Replacements in a minibinder against a Fervidibacillus SCP2 domain protein

The target is an SCP2 sterol-binding domain-containing protein from Fervidibacillus, possibly a single domain of it.

Target sequence: MNLENMSMKDLWITISKTLNDNPKPFSDLKGVYQFELQGKEQTEIYQLSFENGVAKWSEGVERRADVVLEMKESDFPSFLTGKLKGMTAYMTGKLKIKGNISLAMKLESLLKQYSL

Starting binder sequence: LELIRKEALSLMEIMMGVYEQHDENPTEETYRAFKRASKELKAILRIMKRYVEENFDPETEDYKETILVLDNALQFADTIEEEVEEERRANQ

Computed backbone of the complex, before any changes:
């Protein structure tokens, strides 16, 4: 799977399918993650929500976010695959986190359980 | 300076481990372990920051990257401490 070569929409569809094909790691998770992905000219906003063992994504702000993750759009595939570690990204300024830090850490731990 | 950045990341991973133990099992024992670890790790980060400030050229990119890492580590530690204190007040 090569996330760097996908359009952003194809990326989110792929992530959503990957997560929902194996919901056990997030079956007890409830939360709304907001991703603010900085492109060359504008920041694009996506939300990923977990509830009742289902992961859903959306473009834009549809729900109140429990945590907001800010990074460059070009860094997002590396973040999802674990090539860019969340703590490293935060410490070097590549990732900004607003809101529930515990929930942000749970997402990274969750993603490690998938083959992205 | 690369070694200092790597050491800072290692220290924060340790702090996160102790935080996670408290988050999953919030007892007086795990709270005190977190507080001790946080205090000690922040003290080490401050010593590392002073060492970099006293021994390296602040105009270099390597220096700037290292100070950013150390400052972000200290800020993250403060954020996590605030989160733990909020949880503790909520459980009183």
């Amino acid at each position: 799977m090569n996330l760097e070569n996908m359009s952003m929409k194809d990326l989110w569809i792929t992530i959503s399918k990957t997560l929902n094909d194996n919901p056990k790691p997030f079956s007890d998770l409830k939360g709304v993650y907001q991703f603010e992905l900085q492109g060359k000219e504008q920041t694009e906003i996506y939300q990923l929500s977990f509830e009742n063992g289902v992961a859903k994504w959306s473009e834009g702000v549809e729900r109140r976010a429990d945590v907001v993750l800010e990074m460059k759009e070009s860094d997002f595939p590396s973040f999802l695959t674990g090539k860019l570690k969340g703590m490293t990204a935060y410490m070097t300024g590549k990732l900004k986190i607003k809101g529930n830090i515990s929930l942000a850490m749970k997402l990274e731990s969750l993603l490690k359980q998938y083959s992205l | 300076l690369e070694l200092i950045r790597k050491e800072a990341l290692s220290l924060m991973e340790i702090m996160m481990g102790v935080y996670e133990q408290h988050d999953e099992n919030p007892t007086e024992e795990t709270y005190r372990a977190f507080k001790r670890a946080s205090k000690e790790l922040k003290a080490i980060l401050r010593i590392m920051k002073r060492y970099v400030e006293e021994n390296f050229d602040p105009e270099t990119e390597d220096y700037k990257e290292t100070i950013l890492v150390l400052d972000n580590a200290l800020q993250f530690a403060d954020t996590i401490e605030e989160e733990v204190e909020e949880e503790r007040r909520a459980n009183q």

All structures and binding outcomes here are computed predictions, not measurements.

The first design, Val69Ala, is flagged for a predicted gain in affinity. Val69, on the binder's third helix, touches the target's Met91 and Thr92, while alanine reaches only Met91. Contacts also shift elsewhere, including a new one between binder Glu83 and target Asn100, but none clearly explains the gain. This design becomes the parent sequence, the baseline for further replacements.

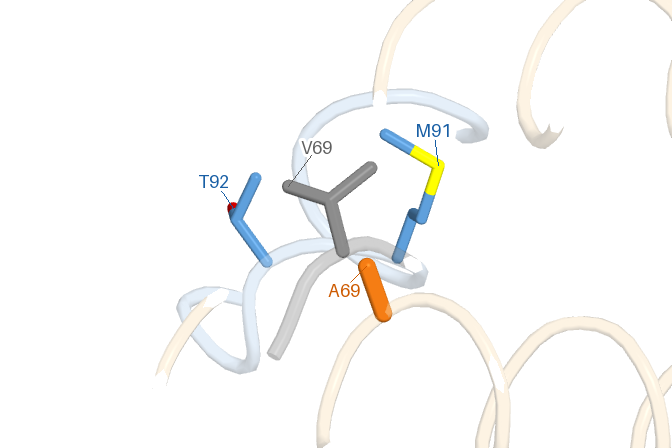
Val69Ala beside target Met91 and Thr92, with the old side chain gray, the new one orange and target residues blue. In every panel, a dashed line is a polar contact in that particular model; the description keeps to bonds found in a majority of the models.

Prediction places Ala69Met with Gln75Ile level with the parent sequence. Methionine restores the contact with target Thr92, while position 75, on the same helix, only grazes target Tyr90 with either side chain. Neither replacement is kept.

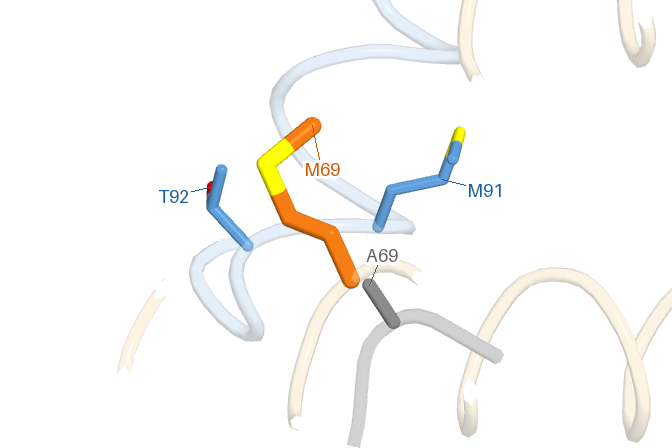
Ala69Met beside target Met91 and Thr92.

The next design carries Ala69Tyr and Glu83Ile and is predicted to bind less well than the parent sequence. Tyr69 touches target Met91 and Thr92. Further along the third helix, Glu83 hydrogen-bonds to the backbone of target Ile101 and Ser102 and to the serine's side chain, whereas isoleucine merely rests against Ser102. Losing those bonds may contribute, though the replacements are not separated. Both are dropped.

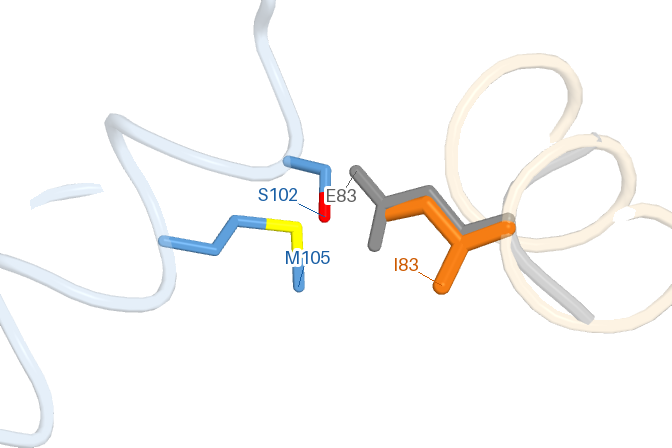
Glu83Ile near target Ser102 and Met105, with the old binder laid onto the new pose.

Leu68Val with Asn72Phe greatly weakens predicted affinity, and the binder can no longer be placed reliably. In the parent sequence, Leu68 only brushes target Met91 and Thr92, but Asn72, a turn further along the third helix, hydrogen-bonds to the backbone of target Tyr90 and Met91. A phenyl ring cannot make those bonds, which makes it the likelier cause. The pair is discarded.

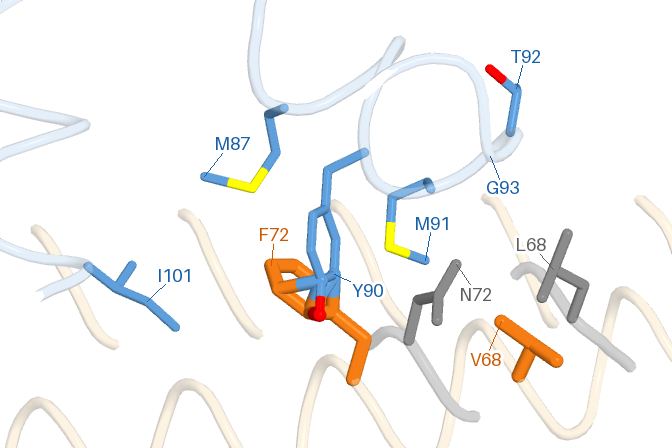
Asn72Phe and Leu68Val near target Tyr90, Met91 and Thr92.

With Tyr19Asn and Ala69Trp, the binder's modelled hold loosens sharply, leaving no dependable pose. Tyr19, on the first helix, lies against target Ser102 in the parent sequence. Asparagine may fall short of it, or tryptophan may crowd target Met91. Neither is retained.

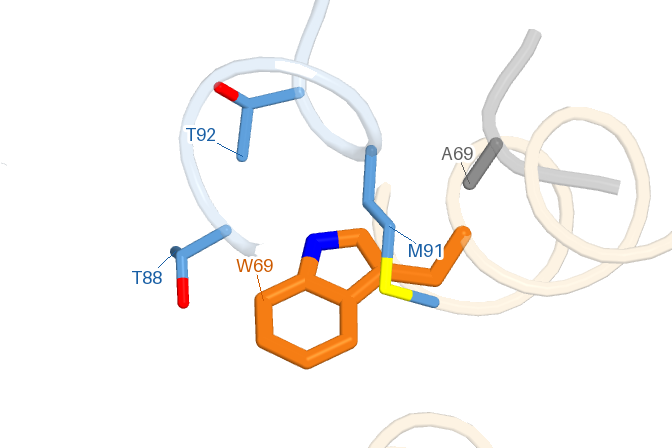
Ala69Trp near target Thr88, Met91 and Thr92.

Met12Leu with Leu68Met is flagged for a large predicted loss of affinity. On the first helix, Leu12 touches target Met87 and Met91 just as methionine does, and Met68 settles against target Thr92. Binder Ala69 loses target Met91, and binder Glu83 its bond to the target's Ser102 backbone, but these shifts hardly explain so steep a fall. The parent sequence stands.

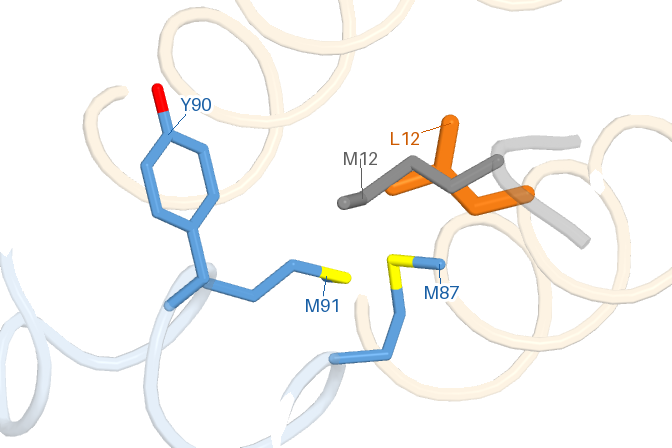
Met12Leu beside target Met87, Tyr90 and Met91.

Ala8Arg with Glu13Arg ranks far below the parent sequence in predicted binding, with no trustworthy placement. Both sit on the first helix, where Ala8 grazes target Met91 and Glu13 touches target Met87. Long, positively charged side chains plausibly suit this nonpolar patch poorly, though either replacement could be responsible. Both are dropped.

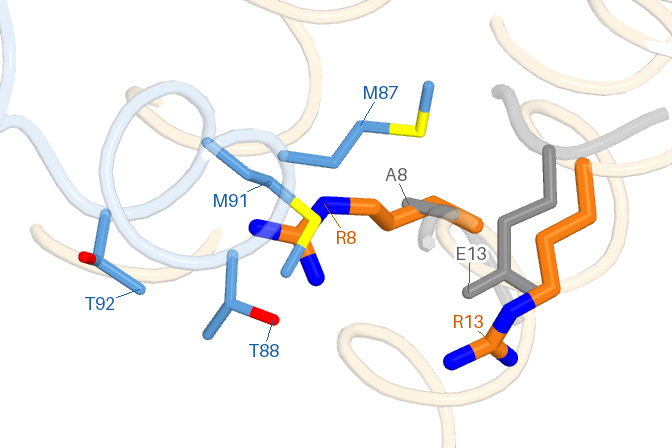
Glu13Arg and Ala8Arg near target Met87 and Met91, with the variant laid onto the earlier design's pose.

The design carrying Asn72Asp alone is predicted to bind far less well than the parent sequence, and its pose is uncertain. Aspartate is nearly the same shape as asparagine, but swaps the amide's hydrogen-bond donor for a negative charge. The backbone carbonyls of target Tyr90 and Met91 probably need that donor, which phenylalanine also lacks. Asn72 stays.

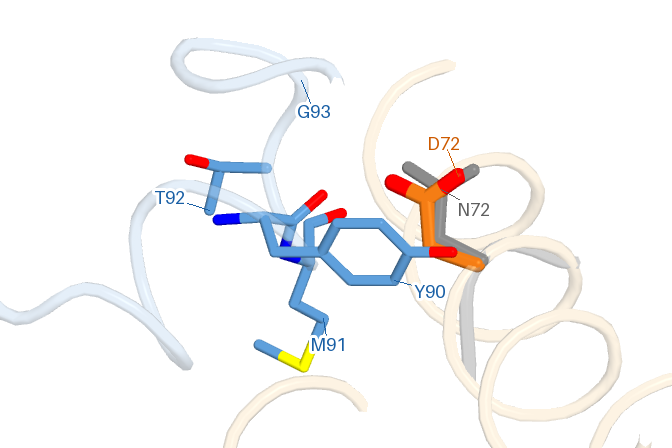
Asn72Asp near target Tyr90 and Met91, with the variant laid onto the earlier design's pose.

Leu41Val with Thr79Arg greatly improves predicted affinity. Position 41, on the second helix, has no steady target contact before or after. On the third helix, Thr79 touches only target Ile101. Arginine keeps that contact and hydrogen-bonds to target Tyr90 and the backbone of Ile97 and Gly99, as its long reach and guanidinium donors allow. Binder Gln75 also gains a bond to target Tyr90, and binder Phe76 reaches target Met105. Arginine is the likelier source of the gain, although Val41 is not tested separately. Both enter the parent sequence.

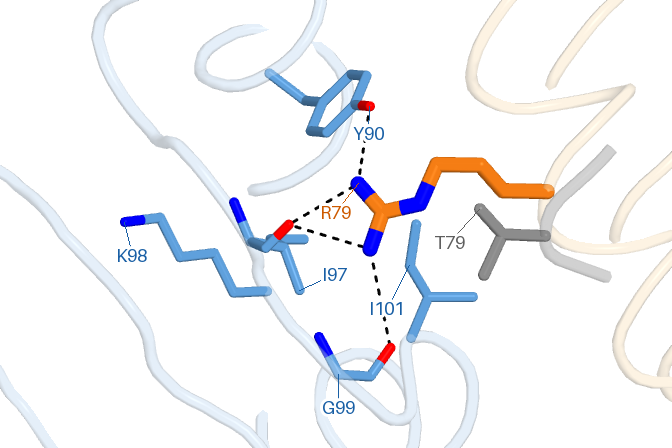
Thr79Arg beside target Tyr90, Ile97, Gly99 and Ile101.

With Ala8Val and Phe76Tyr, the predicted grip slackens greatly. Position 8 still only skims target Met91. Phe76, in the middle of the third helix, nestles among target Met87, Tyr90, Ile101 and Met105. Tyrosine loses Met105, and the salt bridge between binder Asp23 and target Lys106 disappears. A hydroxyl may be unwelcome in this nonpolar site, though valine's share is unknown. Neither is kept.

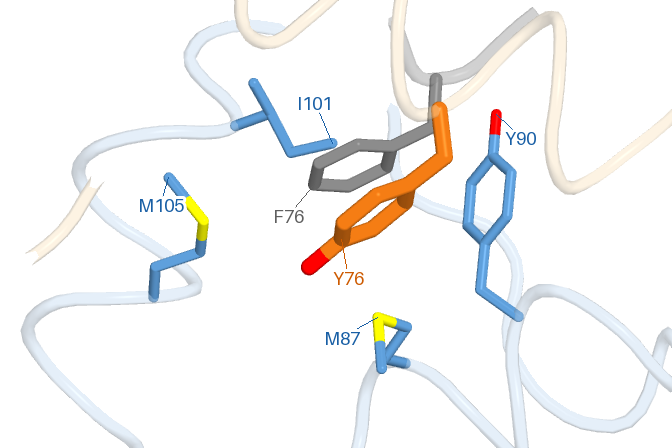
Phe76Tyr among target Met87, Tyr90, Ile101 and Met105.

Leu9Phe with Glu83Lys is flagged as making little difference to predicted affinity. On the first helix, Phe9 keeps leucine's contact with target Met91 but loses Met87. Lys83 touches target Ser102 and gives up all of glutamate's hydrogen bonds, so these appear dispensable, unless Phe9 compensates. The parent sequence is unchanged.

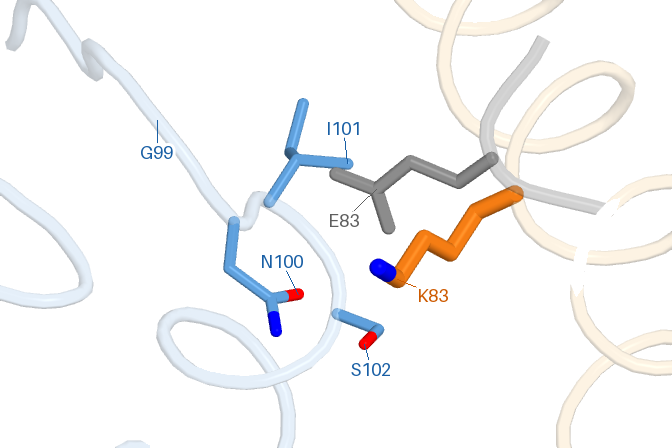
Glu83Lys near target Asn100, Ile101 and Ser102.

Prediction puts Glu83Gln below the parent sequence. Glutamine bonds to target Asn100 instead of Ile101 and Ser102, and binder Ala73 loses target Met91. Since the lysine design sheds the same glutamate bonds without a net penalty, their loss is an incomplete explanation. The replacement is dropped.

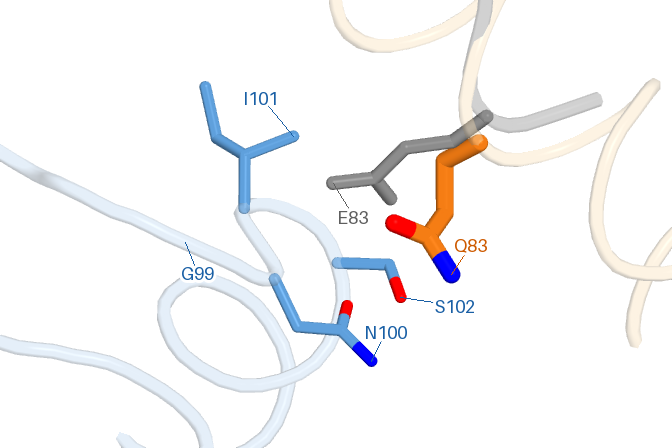
Glu83Gln near target Asn100, Ile101 and Ser102.

The next design carries Ala73Phe and falls far short of the parent sequence in predicted binding. Ala73, on the third helix, touches target Met91, and the ring adds Met87. However, binder Leu9 and Asn72 lose their packing against target Met91, and the salt bridge from binder Asp23 to target Lys106 breaks. The ring probably crowds a closely fitted spot. Ala73 stays.

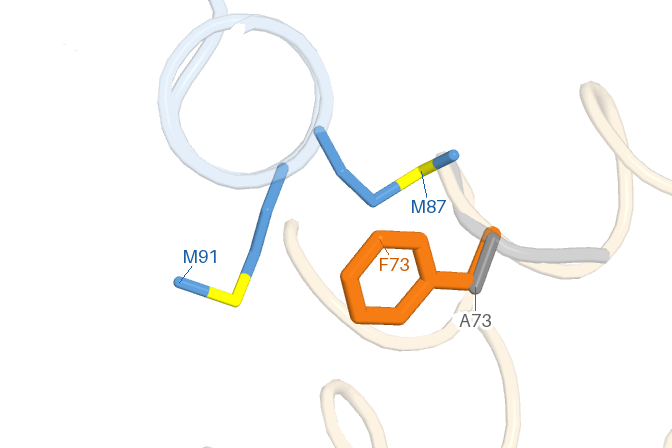
Ala73Phe beside target Met87 and Met91.

Met12Ala weakens predicted affinity. Alanine still touches target Met87, but binder Ala69 loses target Met91. Methionine's long, flexible chain may fill this space better than either alanine or the branched leucine tried earlier. Met12 is retained.

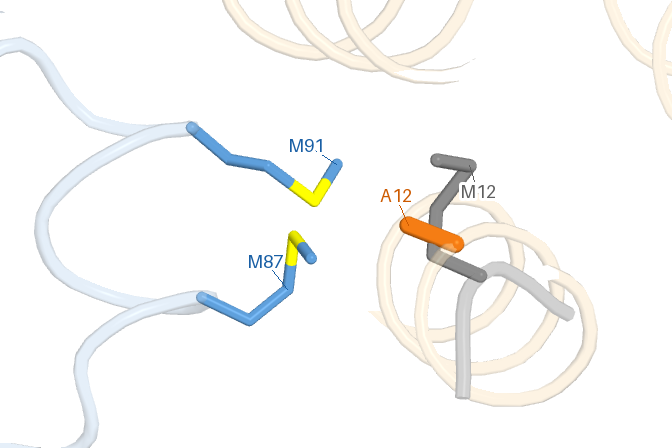
Met12Ala beside target Met87 and Met91.

With Leu68Ala and Arg79Tyr, the computed hold becomes much looser, and no reliable pose emerges. Tyrosine is unlikely to reproduce arginine's bonds to target Tyr90, Ile97 and Gly99. Leu68 may matter too, despite its marginal contact, since every design that replaces it fares badly, albeit always alongside another replacement. Both are discarded.

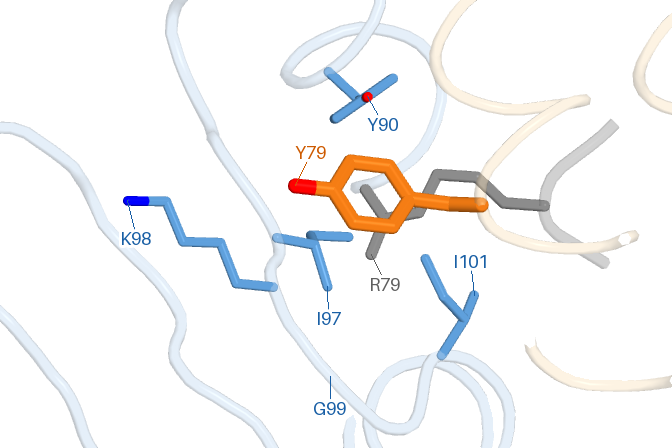
Arg79Tyr near target Tyr90, Ile97, Gly99 and Ile101.

Ala69Ile is flagged as about neutral for predicted affinity. Isoleucine touches target Thr92 as well as Met91, as valine and methionine do. Its tolerance here suggests that smaller size alone does not explain alanine's earlier advantage over valine. Ala69 stays.

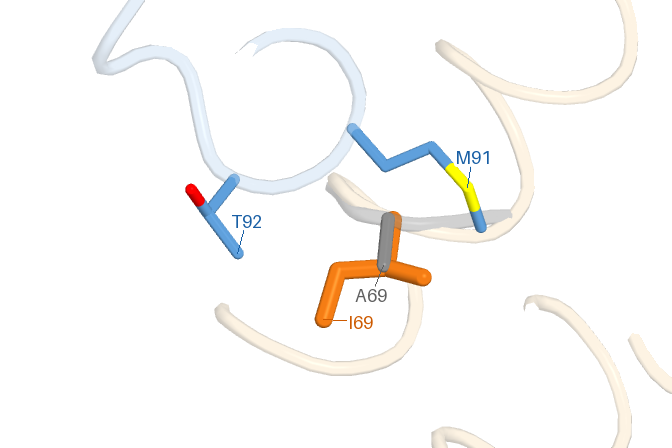
Ala69Ile beside target Met91 and Thr92.

Arg79Lys ranks below the parent sequence in predicted binding. Lysine keeps the positive charge, the contact with target Ile101 and the bond to the Ile97 backbone, but loses the bonds to Tyr90 and Gly99. This suggests that the guanidinium's spread of donors matters beyond its charge. Arg79 stays.

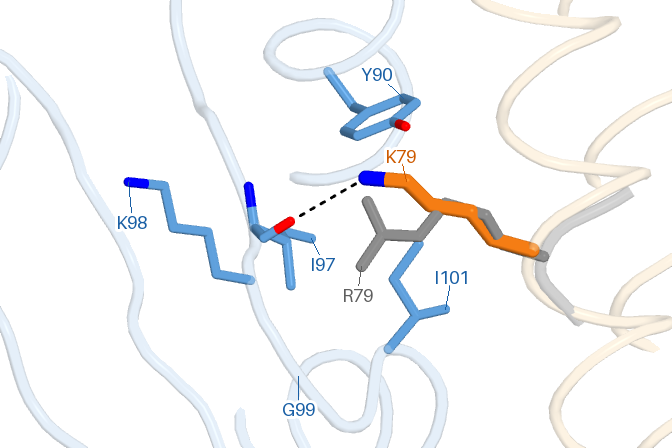
Arg79Lys beside target Tyr90, Ile97, Gly99 and Ile101.

A design carrying Ala8Ile and Ala73Val roughly matches the parent sequence in predicted binding. Ile8 makes fuller contact with target Met91, and Val73 touches it as alanine does. Moderate nonpolar bulk seems tolerated, although binder Phe76 loses target Met87 and binder Asp23 loses its salt bridge. Neither replacement is carried forward.

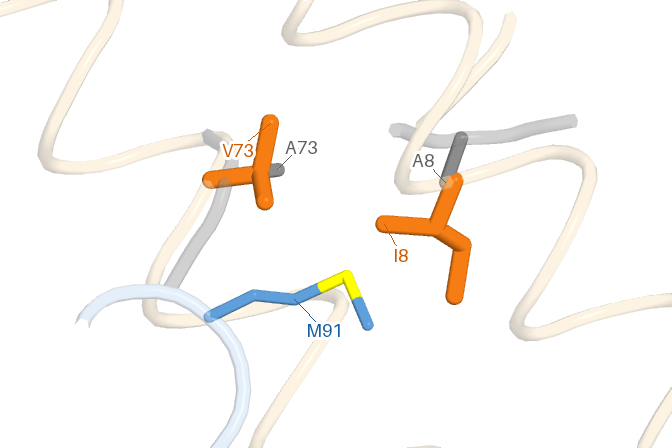
Ala73Val and Ala8Ile beside target Met91.

Ile80Met with Glu83Tyr improves predicted affinity. On the third helix, Ile80 touches target Ser102, whereas methionine reaches the nonpolar Ile101 and Met105. Tyr83 trades glutamate's hydrogen bonds for packing against target Ser102, which gains a hydrogen bond from binder Tyr19. Better nonpolar coverage may outweigh the lost bonds, but neither replacement can be credited alone. Both are kept.

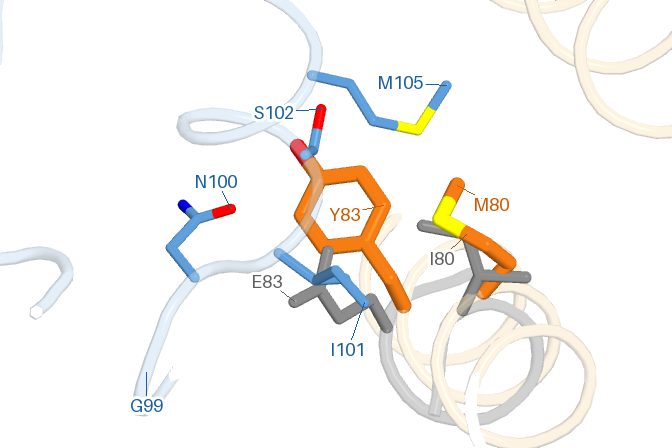
Glu83Tyr and Ile80Met near target Ile101, Ser102 and Met105.

This last design is the best overall, combining Leu41Val, Val69Ala, Thr79Arg, Ile80Met and Glu83Tyr. It has a confidently modelled interface and is predicted to bind far better than the starting binder.

Final binder sequence: LELIRKEALSLMEIMMGVYEQHDENPTEETYRAFKRASKEVKAILRIMKRYVEENFDPETEDYKETILALDNALQFADRMEEYVEEERRANQ

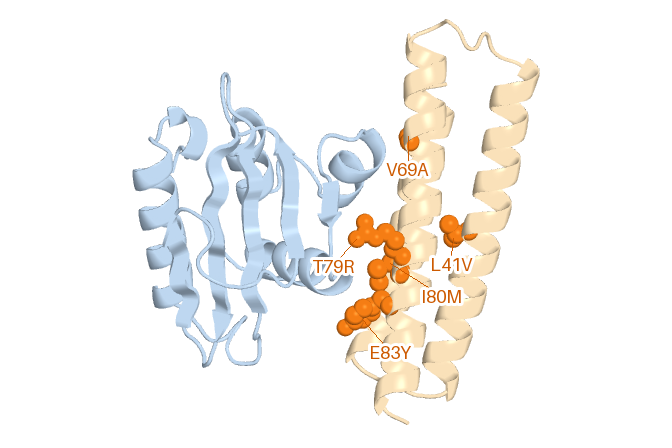
The whole final complex, with the target pale blue, the binder pale orange and side chains that differ from the start as orange spheres.

The predictions favor a binder that covers the target's Met87, Tyr90, Met91, Ile101 and Met105 with nonpolar side chains from its first and third helices. Phe76 sits at the center, supported by Leu9, Met12, Met16 and Met80. They also favor well-placed hydrogen-bond donors: Asn72 for the backbone of target Tyr90 and Met91, and Arg79 for target Tyr90 and the backbone of Ile97 and Gly99. Aspartate at 72, lysine at 79 and alanine at 12 each lower predicted affinity on their own.

Facing target Met91, the predictions accept alanine or isoleucine at binder position 69 and small side chains at 73, but disfavor phenylalanine at 73. Near target Ser102, they favor Tyr83 paired with Met80, with Tyr19 in place, and disfavor Gln83. On weaker evidence from paired replacements, they argue against aromatics at 69, tyrosine at 76 or 79, leucine at 12, arginines at 8 and 13, and replacing Leu68.